Scientist: The target is an HTH cro/C1-type domain-containing protein from Novosphingobium.

Its sequence is: METAPTRYEALQQVAARFPSQQAMADAFGVSQPTIWRWLNQAKQIPPTFALLAESLTGISRHHLRPDIYPPEIPAAPARFCGVDHTGPLVAFNRGAALRDGASV

The starting nanobody is: DVQLQESGGGLVQAGGSLRLSCAASGSSISDMISGWWRQAPGKEREFVARIFSGGDTNLADSVKGRFTISIDSAENTLALQMNRLKPEDTAVYYCFAYRRRLYWGQGTQVTVSS

Computed backbone of the complex, before any changes:
Amino acid sequence: METAPTRYEALQQVAARFPSQQAMADAFGVSQPTIWRWLNQAKQIPPTFALLAESLTGISRHHLRPDIYPPEIPAAPARFCGVDHTGPLVAFNRGAALRDGASV
Amino acid sequence: DVQLQESGGGLVQAGGSLRLSCAASGSSISDMISGWWRQAPGKEREFVARIFSGGDTNLADSVKGRFTISIDSAENTLALQMNRLKPEDTAVYYCFAYRRRLYWGQGTQVTVSS
């Protein structure tokens, strides 16, 4: 039985698709120390780079950031959506957000 | 800016071969990361292959050993040689190219009959 990769394993798969960390950094428009920090400290790709990583490597955004791009679940999505997500991703009240920050 | 145009799609019997081409204009494709994605009807998009500006390649496991990706620098084209085609390879194939921005072609239909 094959299991889905962790966020870290998915990031490692992305990195393996490049000939070096410098080549990966160049592709993502970041410094090589930034790639090192993703791999050694954060152990996940930042959400803003997940879609680009998927496009360039084929490593799924659902594996890279399941907290942002959850896999499709055939049943009971509300319970599963609340495990690694804050309330705004699952059941946020859009009206409250509009009243909160718009006034200057 | 960069424009990409796919060609070479069509109908082929299982076991057959097709060669897709992606003509680039506006920039040299050999200076970019480029490759192919595909989408079958009713399915999510699927990565097929990528070639790096230095020539390093990566192919999806489902097509390894059957597909080959290459660049013709003189013609400024990206190519995908598809051998031993299966009905599961039926899809619209999109080329992409990336340097600072990601560019997509319009797609070319590949249909593999059993």
């Amino acid at each position: 039985m094959e299991t889905a990769p962790t966020r870290y394993e998915a990031l490692q798969q992305v990195a393996a698709r490049f000939p070096s960390q410098q080549a990966m950094a160049d592709a993502f428009g970041v410094s090589q120390p930034t790639i090192w920090r993703w791999l050694n400290q954060a152990k996940q790709i930042p959400p803003t780079f997940a879609l680009l990583a998927e496009s360039l490597t084929g490593i799924s955004r659902h594996h890279l950031r399941p907290d942002i791009y959850p896999p499709e679940i055939p049943a009971a999505p509300a319970r599963f959506c609340g495990v690694d997500h804050t309330g705004p991703l699952v059941a946020f009240n859009r009206g409250a957000a509009l009243r909160d920050g718009a006034s200057v | 800016d960069v424009q990409l145009q796919e060609s070479g799609g069509g109908l082929v019997q299982a076991g057959g071969s097709l060669r897709l081409s992606c003509a680039a204009s506006g920039s040299s494709i050999s200076d970019m990361i480029s490759g192919w994605w595909r989408q079958a009807p009713g399915k999510e998009r699927e990565f097929v292959a990528r070639i790096f500006s230095g020539g390093d390649t990566n192919l999806a496991d489902s097509v390894k050993g059957r597909f080959t990706i290459s660049i013709d620098s003189a013609e400024n084209t990206l190519a995908l040689q598809m051998n031993r085609l299966k009905p599961e390879d039926t899809a619209v194939y999109y080329c992409f190219a990336y340097r600072r921005r990601l560019y997509w072609g319009q797609g070319t239909q590949v249909t593999v009959s059993s």

Colleague: None of these binders has been made or tested; their structures and binding effects are all predictions.

Scientist: Numbering sequentially along each chain, what does Tyr98 to Ile in the binder's CDR3 do?

Colleague: The predicted effect is strongly negative. Tyr98 hydrogen-bonds to the backbone of target Ala27 and rests against target Ala27, Leu52 and Leu56. With Ile, no reliable binding pose emerges. Its shorter side chain cannot form that hydrogen bond and may fit the patch poorly.

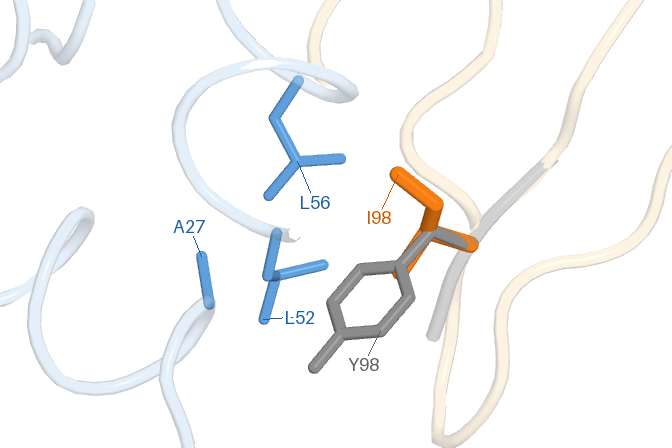
Tyr98 to Ile is overlaid on the earlier pose, with the old side chain gray, the new one orange, and target Ala27, Leu52 and Leu56 blue. Each close-up shows one of several predicted models, with close polar atoms joined by dashes; the text goes by what most predictions agree on, which may be fewer bonds.

Scientist: And Tyr98 to Trp?

Colleague: That variant is predicted to bind much more weakly. Trp offers both an aromatic ring and a hydrogen-bond donor, yet the binder cannot be placed with confidence. The larger ring may be hard to accommodate in this version of the interface.

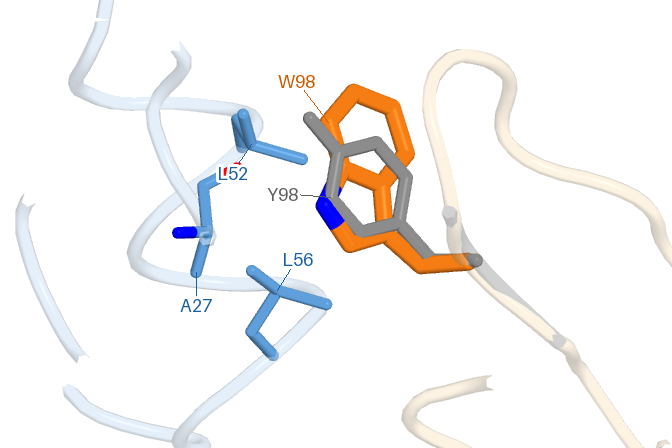
Tyr98 to Trp is overlaid on the earlier pose beside target Ala27, Leu52 and Leu56.

Scientist: What about Asn58 to Leu in CDR2?

Colleague: The predicted effect is positive. Asn58 lies against target Arg17, while Leu reaches both Arg17 and Thr57, plausibly suiting their nonpolar portions. The binder also shifts, and its Arg45 gains a salt bridge to target Glu54, so some benefit may be indirect. This variant becomes the template, the design that further substitutions build on.

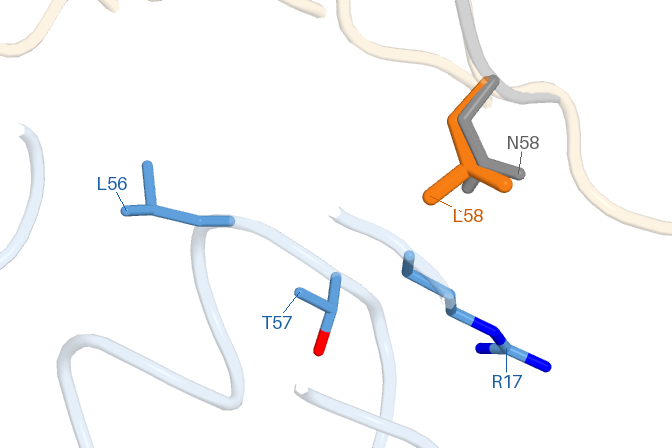
Asn58 to Leu is shown in the new pose with target Arg17, Leu56 and Thr57.

Scientist: Suppose we combine Leu58 to Asp with Tyr103 to Asn in CDR3.

Colleague: That pair is expected to reduce affinity sharply. Asp58 forms a salt bridge with target Arg17 but gives up target Thr57, while neither residue at binder position 103 makes a lasting contact. As the pose moves, binder Leu102 settles against target Ser55 and binder Asp56 leaves target Pro19. The new salt bridge is evidently not enough, though either substitution could cause the decline.

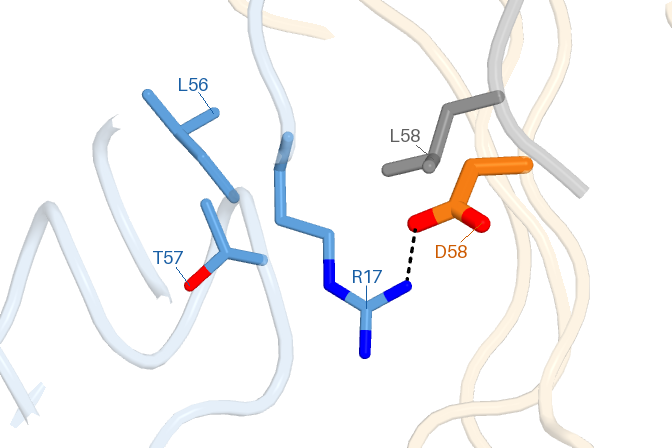
Leu58 to Asp appears with target Arg17, Leu56 and Thr57.

Scientist: How does Leu102 to Thr in CDR3 fare?

Colleague: It is predicted to bind far more weakly. Leu102 only grazes target Ser55, and Thr grazes target Leu52 and Ser55, so the local contacts explain little. The binder does move and lose the salt bridge from its Arg45 to target Glu54, which may contribute.

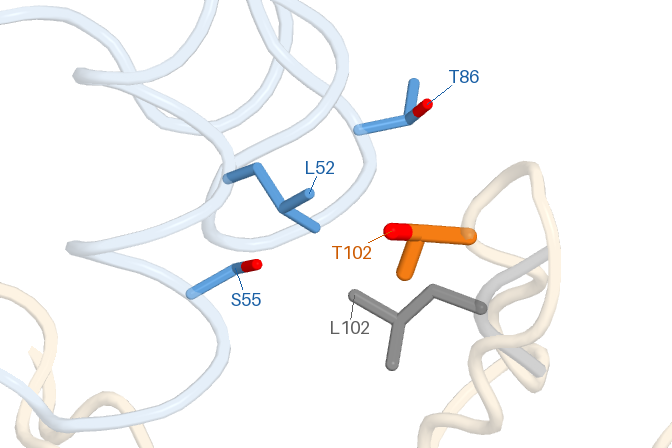
Leu102 to Thr is drawn with target Leu52, Ser55 and Thr86.

Scientist: And Phe96 to Leu, also in CDR3?

Colleague: The predicted effect is large and negative. Phe96 makes only glancing contact with target Ser55 and Leu56, yet Leu leaves the pose uncertain. Perhaps the ring supports the shape of the binding surface.

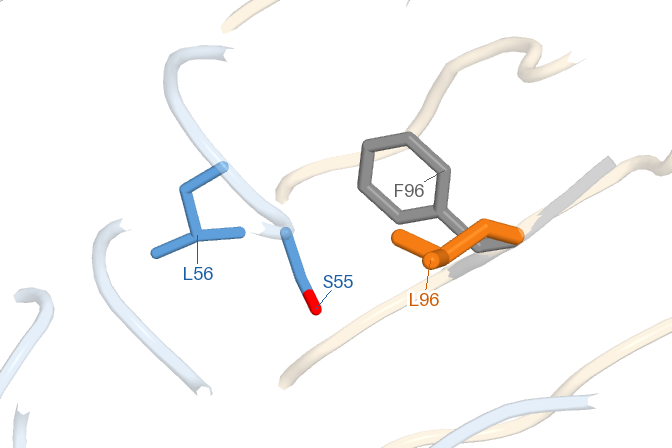
Phe96 to Leu is overlaid on the earlier pose near target Ser55 and Leu56.

Scientist: What happens with Tyr98 to Thr plus Leu102 to Phe?

Colleague: Together they are expected to reduce affinity greatly. Phe102 reaches much more of the target than Leu does, covering Leu52, Ser55, Leu56 and Leu98. But binder Thr98 loses the hydrogen bond to target Ala27 and merely brushes target Leu56, which also loses its contact with binder Ile33. The added packing apparently cannot make up for those losses.

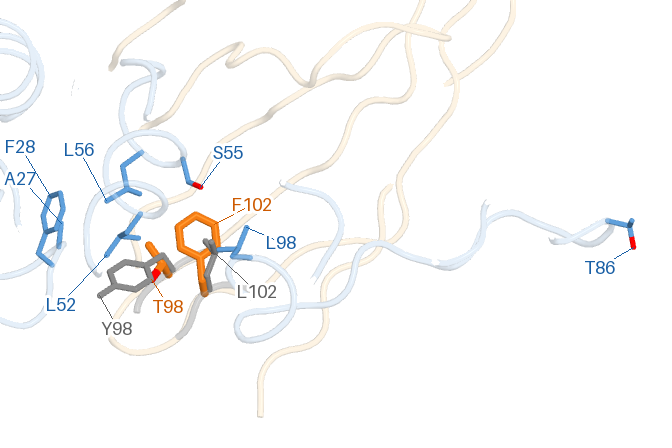
Tyr98 to Thr and Leu102 to Phe appear with target residues including Ala27, Leu52, Ser55, Leu56 and Leu98.

Scientist: What about Arg50 to Trp in CDR2 with Arg101 to Leu in CDR3?

Colleague: This variant is predicted to bind much more weakly, and it has no dependable pose. Binder Arg50 hydrogen-bonds to the target backbone at Arg17 and Leu56, whereas Arg101 has no stable partner. Trp is unlikely to bridge both sites as a guanidinium group can, making position 50 the likelier cause, though it is not isolated.

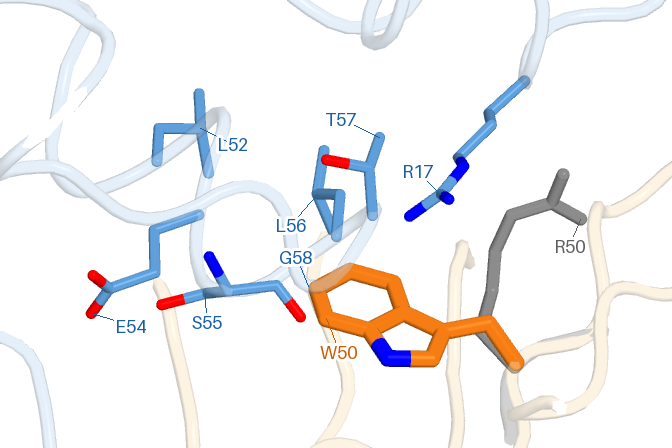
Arg50 to Trp is overlaid on the earlier pose among target residues including Arg17, Leu56 and Thr57.

Scientist: And Ile33 to Met in CDR1 with Leu102 to Ser?

Colleague: The predicted effect is strongly negative. In the template, Ile33 sits against target Leu56 and Leu102 skims target Ser55; the variant has no trustworthy placement. Met is more flexible than Ile, and Ser is small and polar, so either could loosen the packing.

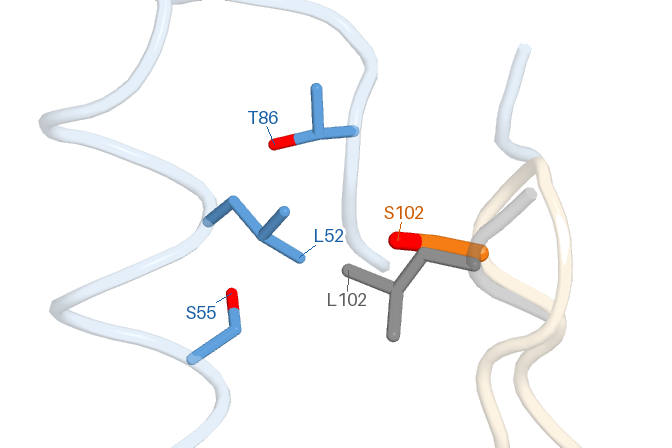
Leu102 to Ser is overlaid on the earlier pose near target Leu52, Ser55 and Thr86.

Scientist: What if Ile33 to Met comes with Tyr98 to Val?

Colleague: That is expected to reduce affinity substantially. Both original residues contact target Leu56, and Val cannot reproduce the tyrosine's hydrogen bond to target Ala27. Disturbing two contacts on one patch may be the problem, but the new pose is too uncertain to tell.

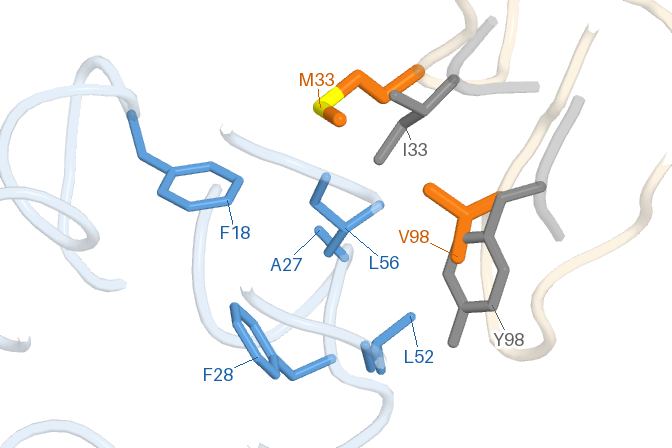
Ile33 to Met and Tyr98 to Val appear with target Phe18, Ala27, Phe28, Leu52 and Leu56.

Scientist: And Ile33 to Met with Phe96 to Ser?

Colleague: The variant is predicted to bind far more weakly, with no convincing pose. Ser puts a small hydroxyl side chain where a ring borders target Ser55 and Leu56, possibly leaving a gap. Met33 has a companion substitution each time, so its own cost remains unknown.

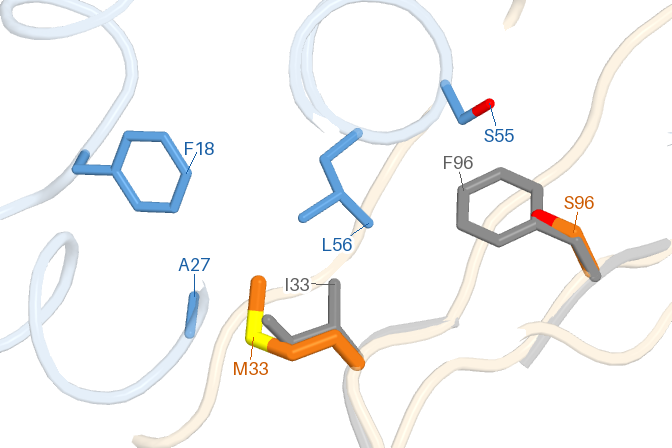
Ile33 to Met and Phe96 to Ser are overlaid on the earlier pose with target Phe18, Ala27, Ser55 and Leu56.

Scientist: What does Ile33 to Thr do alone?

Colleague: Its predicted effect is strongly negative. Thr still contacts target Leu56, but the binder moves. Its Tyr98 transfers a hydrogen bond and packing from target Ala27 to Phe28, its Phe52 leaves target Phe18, and its Phe96 gains target Leu56. Thr is branched like Ile but smaller and more polar, suggesting that hydrophobic bulk here helps seat the binder.

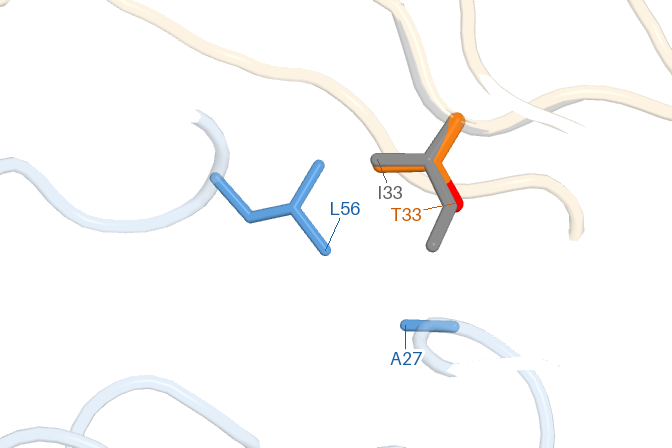
Ile33 to Thr is shown in the new pose with target Ala27 and Leu56.

Scientist: How about Asp56 to Asn in CDR2 with Phe96 to Ala?

Colleague: The pair is expected to reduce affinity greatly. Binder Asp56 rests on target Pro19 in the template, and the variant cannot be reliably positioned. Asn keeps the size but removes the charge, while Ala removes a whole ring. Given Phe96 to Leu, I suspect the ring, without excluding the charge.

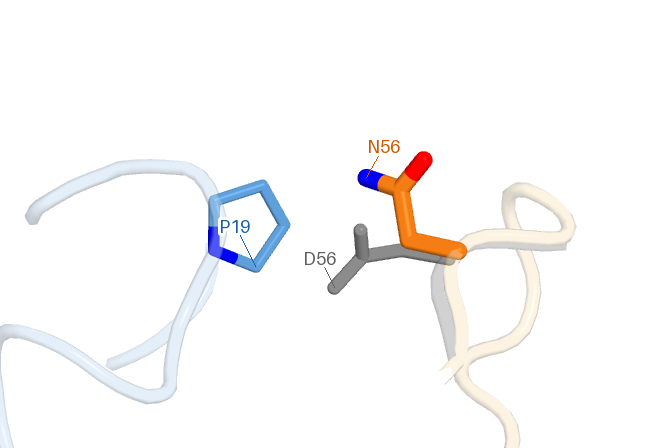
Asp56 to Asn is overlaid on the earlier pose beside target Pro19.

Scientist: And Phe96 to Leu with Tyr98 to Phe?

Colleague: This variant is predicted to bind much more weakly, and its pose is unresolved. Phe98 lacks the hydroxyl for bonding to the backbone of target Ala27. However, Phe96 to Leu is already very unfavorable alone, so this says little about the hydroxyl's value.

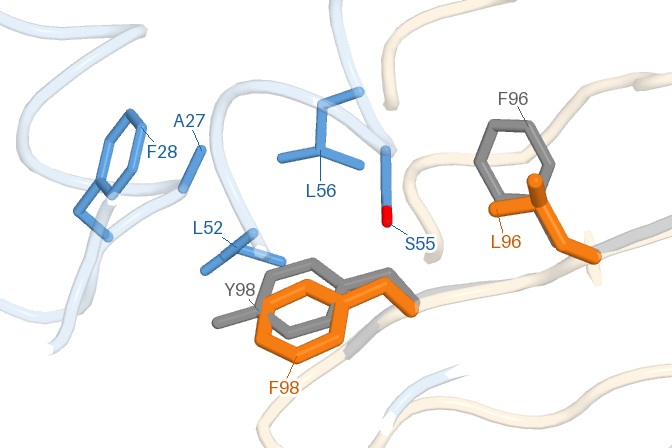
Phe96 to Leu and Tyr98 to Phe are overlaid on the earlier pose with target Ala27, Phe28, Leu52, Ser55 and Leu56.

Scientist: What about Phe52 to Leu in CDR2 with Leu102 to Thr?

Colleague: The predicted effect is positive, and this becomes the template. Binder Leu52 keeps the contacts with target Phe18 and Pro19 but drops Ala23. Thr102 lightly touches target Leu52 and His85 instead of Ser55. In the shifted pose, binder Phe96 presses against target Leu56, while Tyr98 loses target Ala27, including the hydrogen bond, and Leu56.

Since Leu102 to Thr alone is unfavorable on the same template, the credit goes to Phe52 to Leu, by itself or in combination. The smaller side chain may let the binder settle differently, but the contacts do not readily explain the gain.

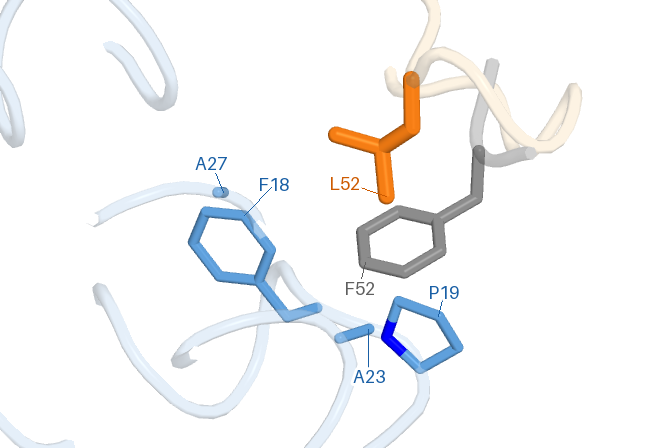
Phe52 to Leu appears with target Phe18, Pro19, Ala23 and Ala27.

Scientist: What follows from Tyr98 to Trp with Thr102 to Leu?

Colleague: That variant is predicted to bind more tightly, and both substitutions carry forward. Where Tyr98 contacts only target Leu52, Trp adds target Leu56 and restores the hydrogen bond to the Ala27 backbone. Leu102 returns to grazing target Ser55, and the pose moves again.

Trp98 is very unfavorable in the starting design, so the binder's leucines at 52 and 58 may permit a pose that suits the larger ring. Restoring Leu102 could also contribute to this step.

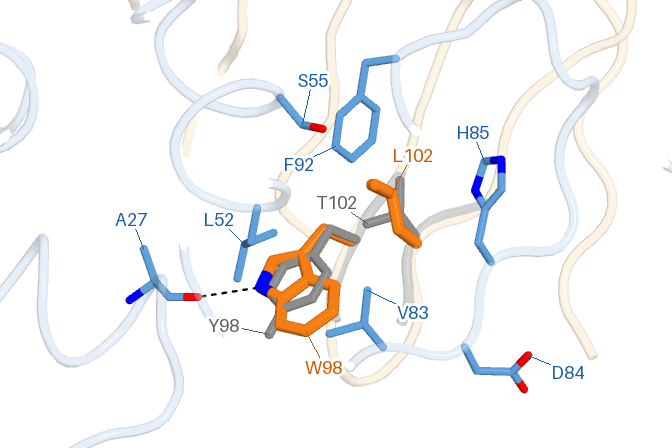
Tyr98 to Trp and Thr102 to Leu are shown in the new pose with target residues including Ala27, Leu52, Ser55 and His85.

Scientist: And Arg101 to Ser with Leu102 to Ser?

Colleague: The predicted effect is negative, so the template stays. Binder position 101 has no persistent contact either way, and position 102 loses its light touch on target Ser55. That small loss explains little, though two serines might make CDR3 more mobile, and the pose does shift.

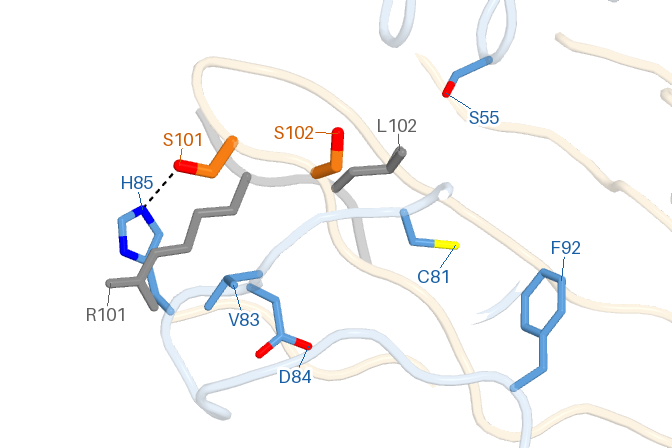
Arg101 to Ser and Leu102 to Ser appear with target residues including Ser55, Val83, Asp84 and His85.

Scientist: Which design is best overall?

Colleague: The one carrying Phe52 to Leu, Asn58 to Leu and Tyr98 to Trp, with the original Leu102 restored. It is predicted to bind far more tightly than the starting nanobody, and its interface is modelled with confidence.

Its sequence is: DVQLQESGGGLVQAGGSLRLSCAASGSSISDMISGWWRQAPGKEREFVARILSGGDTLLADSVKGRFTISIDSAENTLALQMNRLKPEDTAVYYCFAWRRRLYWGQGTQVTVSS

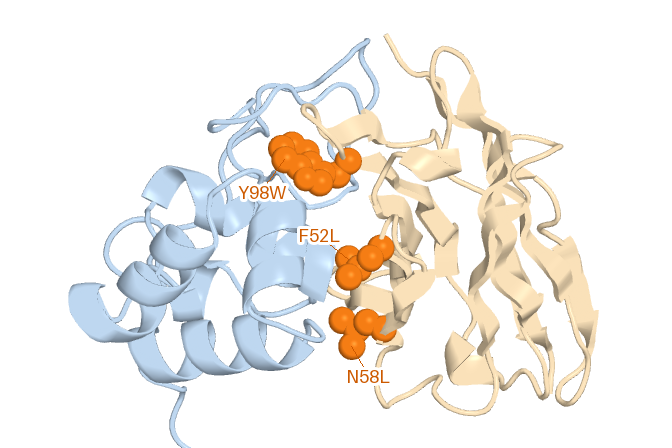
The final complex shows the target in pale blue and the binder in pale orange, with binder Leu52, Leu58 and Trp98 as orange spheres.

Scientist: So what does this target want from a binder?

Colleague: The predictions favor hydrophobic packing combined with hydrogen bonds to the target's backbone. Target Leu56 is central, surrounded by binder Ile33, Phe47, Phe96 and Trp98. Binder Arg50 bonds to the backbone of target Arg17 and Leu56, Trp37 to that of Ser55, and Trp98 to that of Ala27. The framework residues Trp37 and Phe47 together cover target Glu54 through Gly58, though no variant probes them.

In CDR2, the predictions favor Leu at 52 against target Phe18 and Pro19, with binder Asp56 also on that proline, and Leu at 58 against target Arg17 and Thr57. At binder position 98 they favor an aromatic hydrogen-bond donor, with Trp succeeding only where both leucines are present.

They disfavor Thr at binder position 33, losing the ring at 96 or 98, and the combinations that replace Arg50, put Asp at 58 or put Ser at 102. Even lightly contacting positions such as 102 call for care, because a substitution there can shift the whole predicted pose.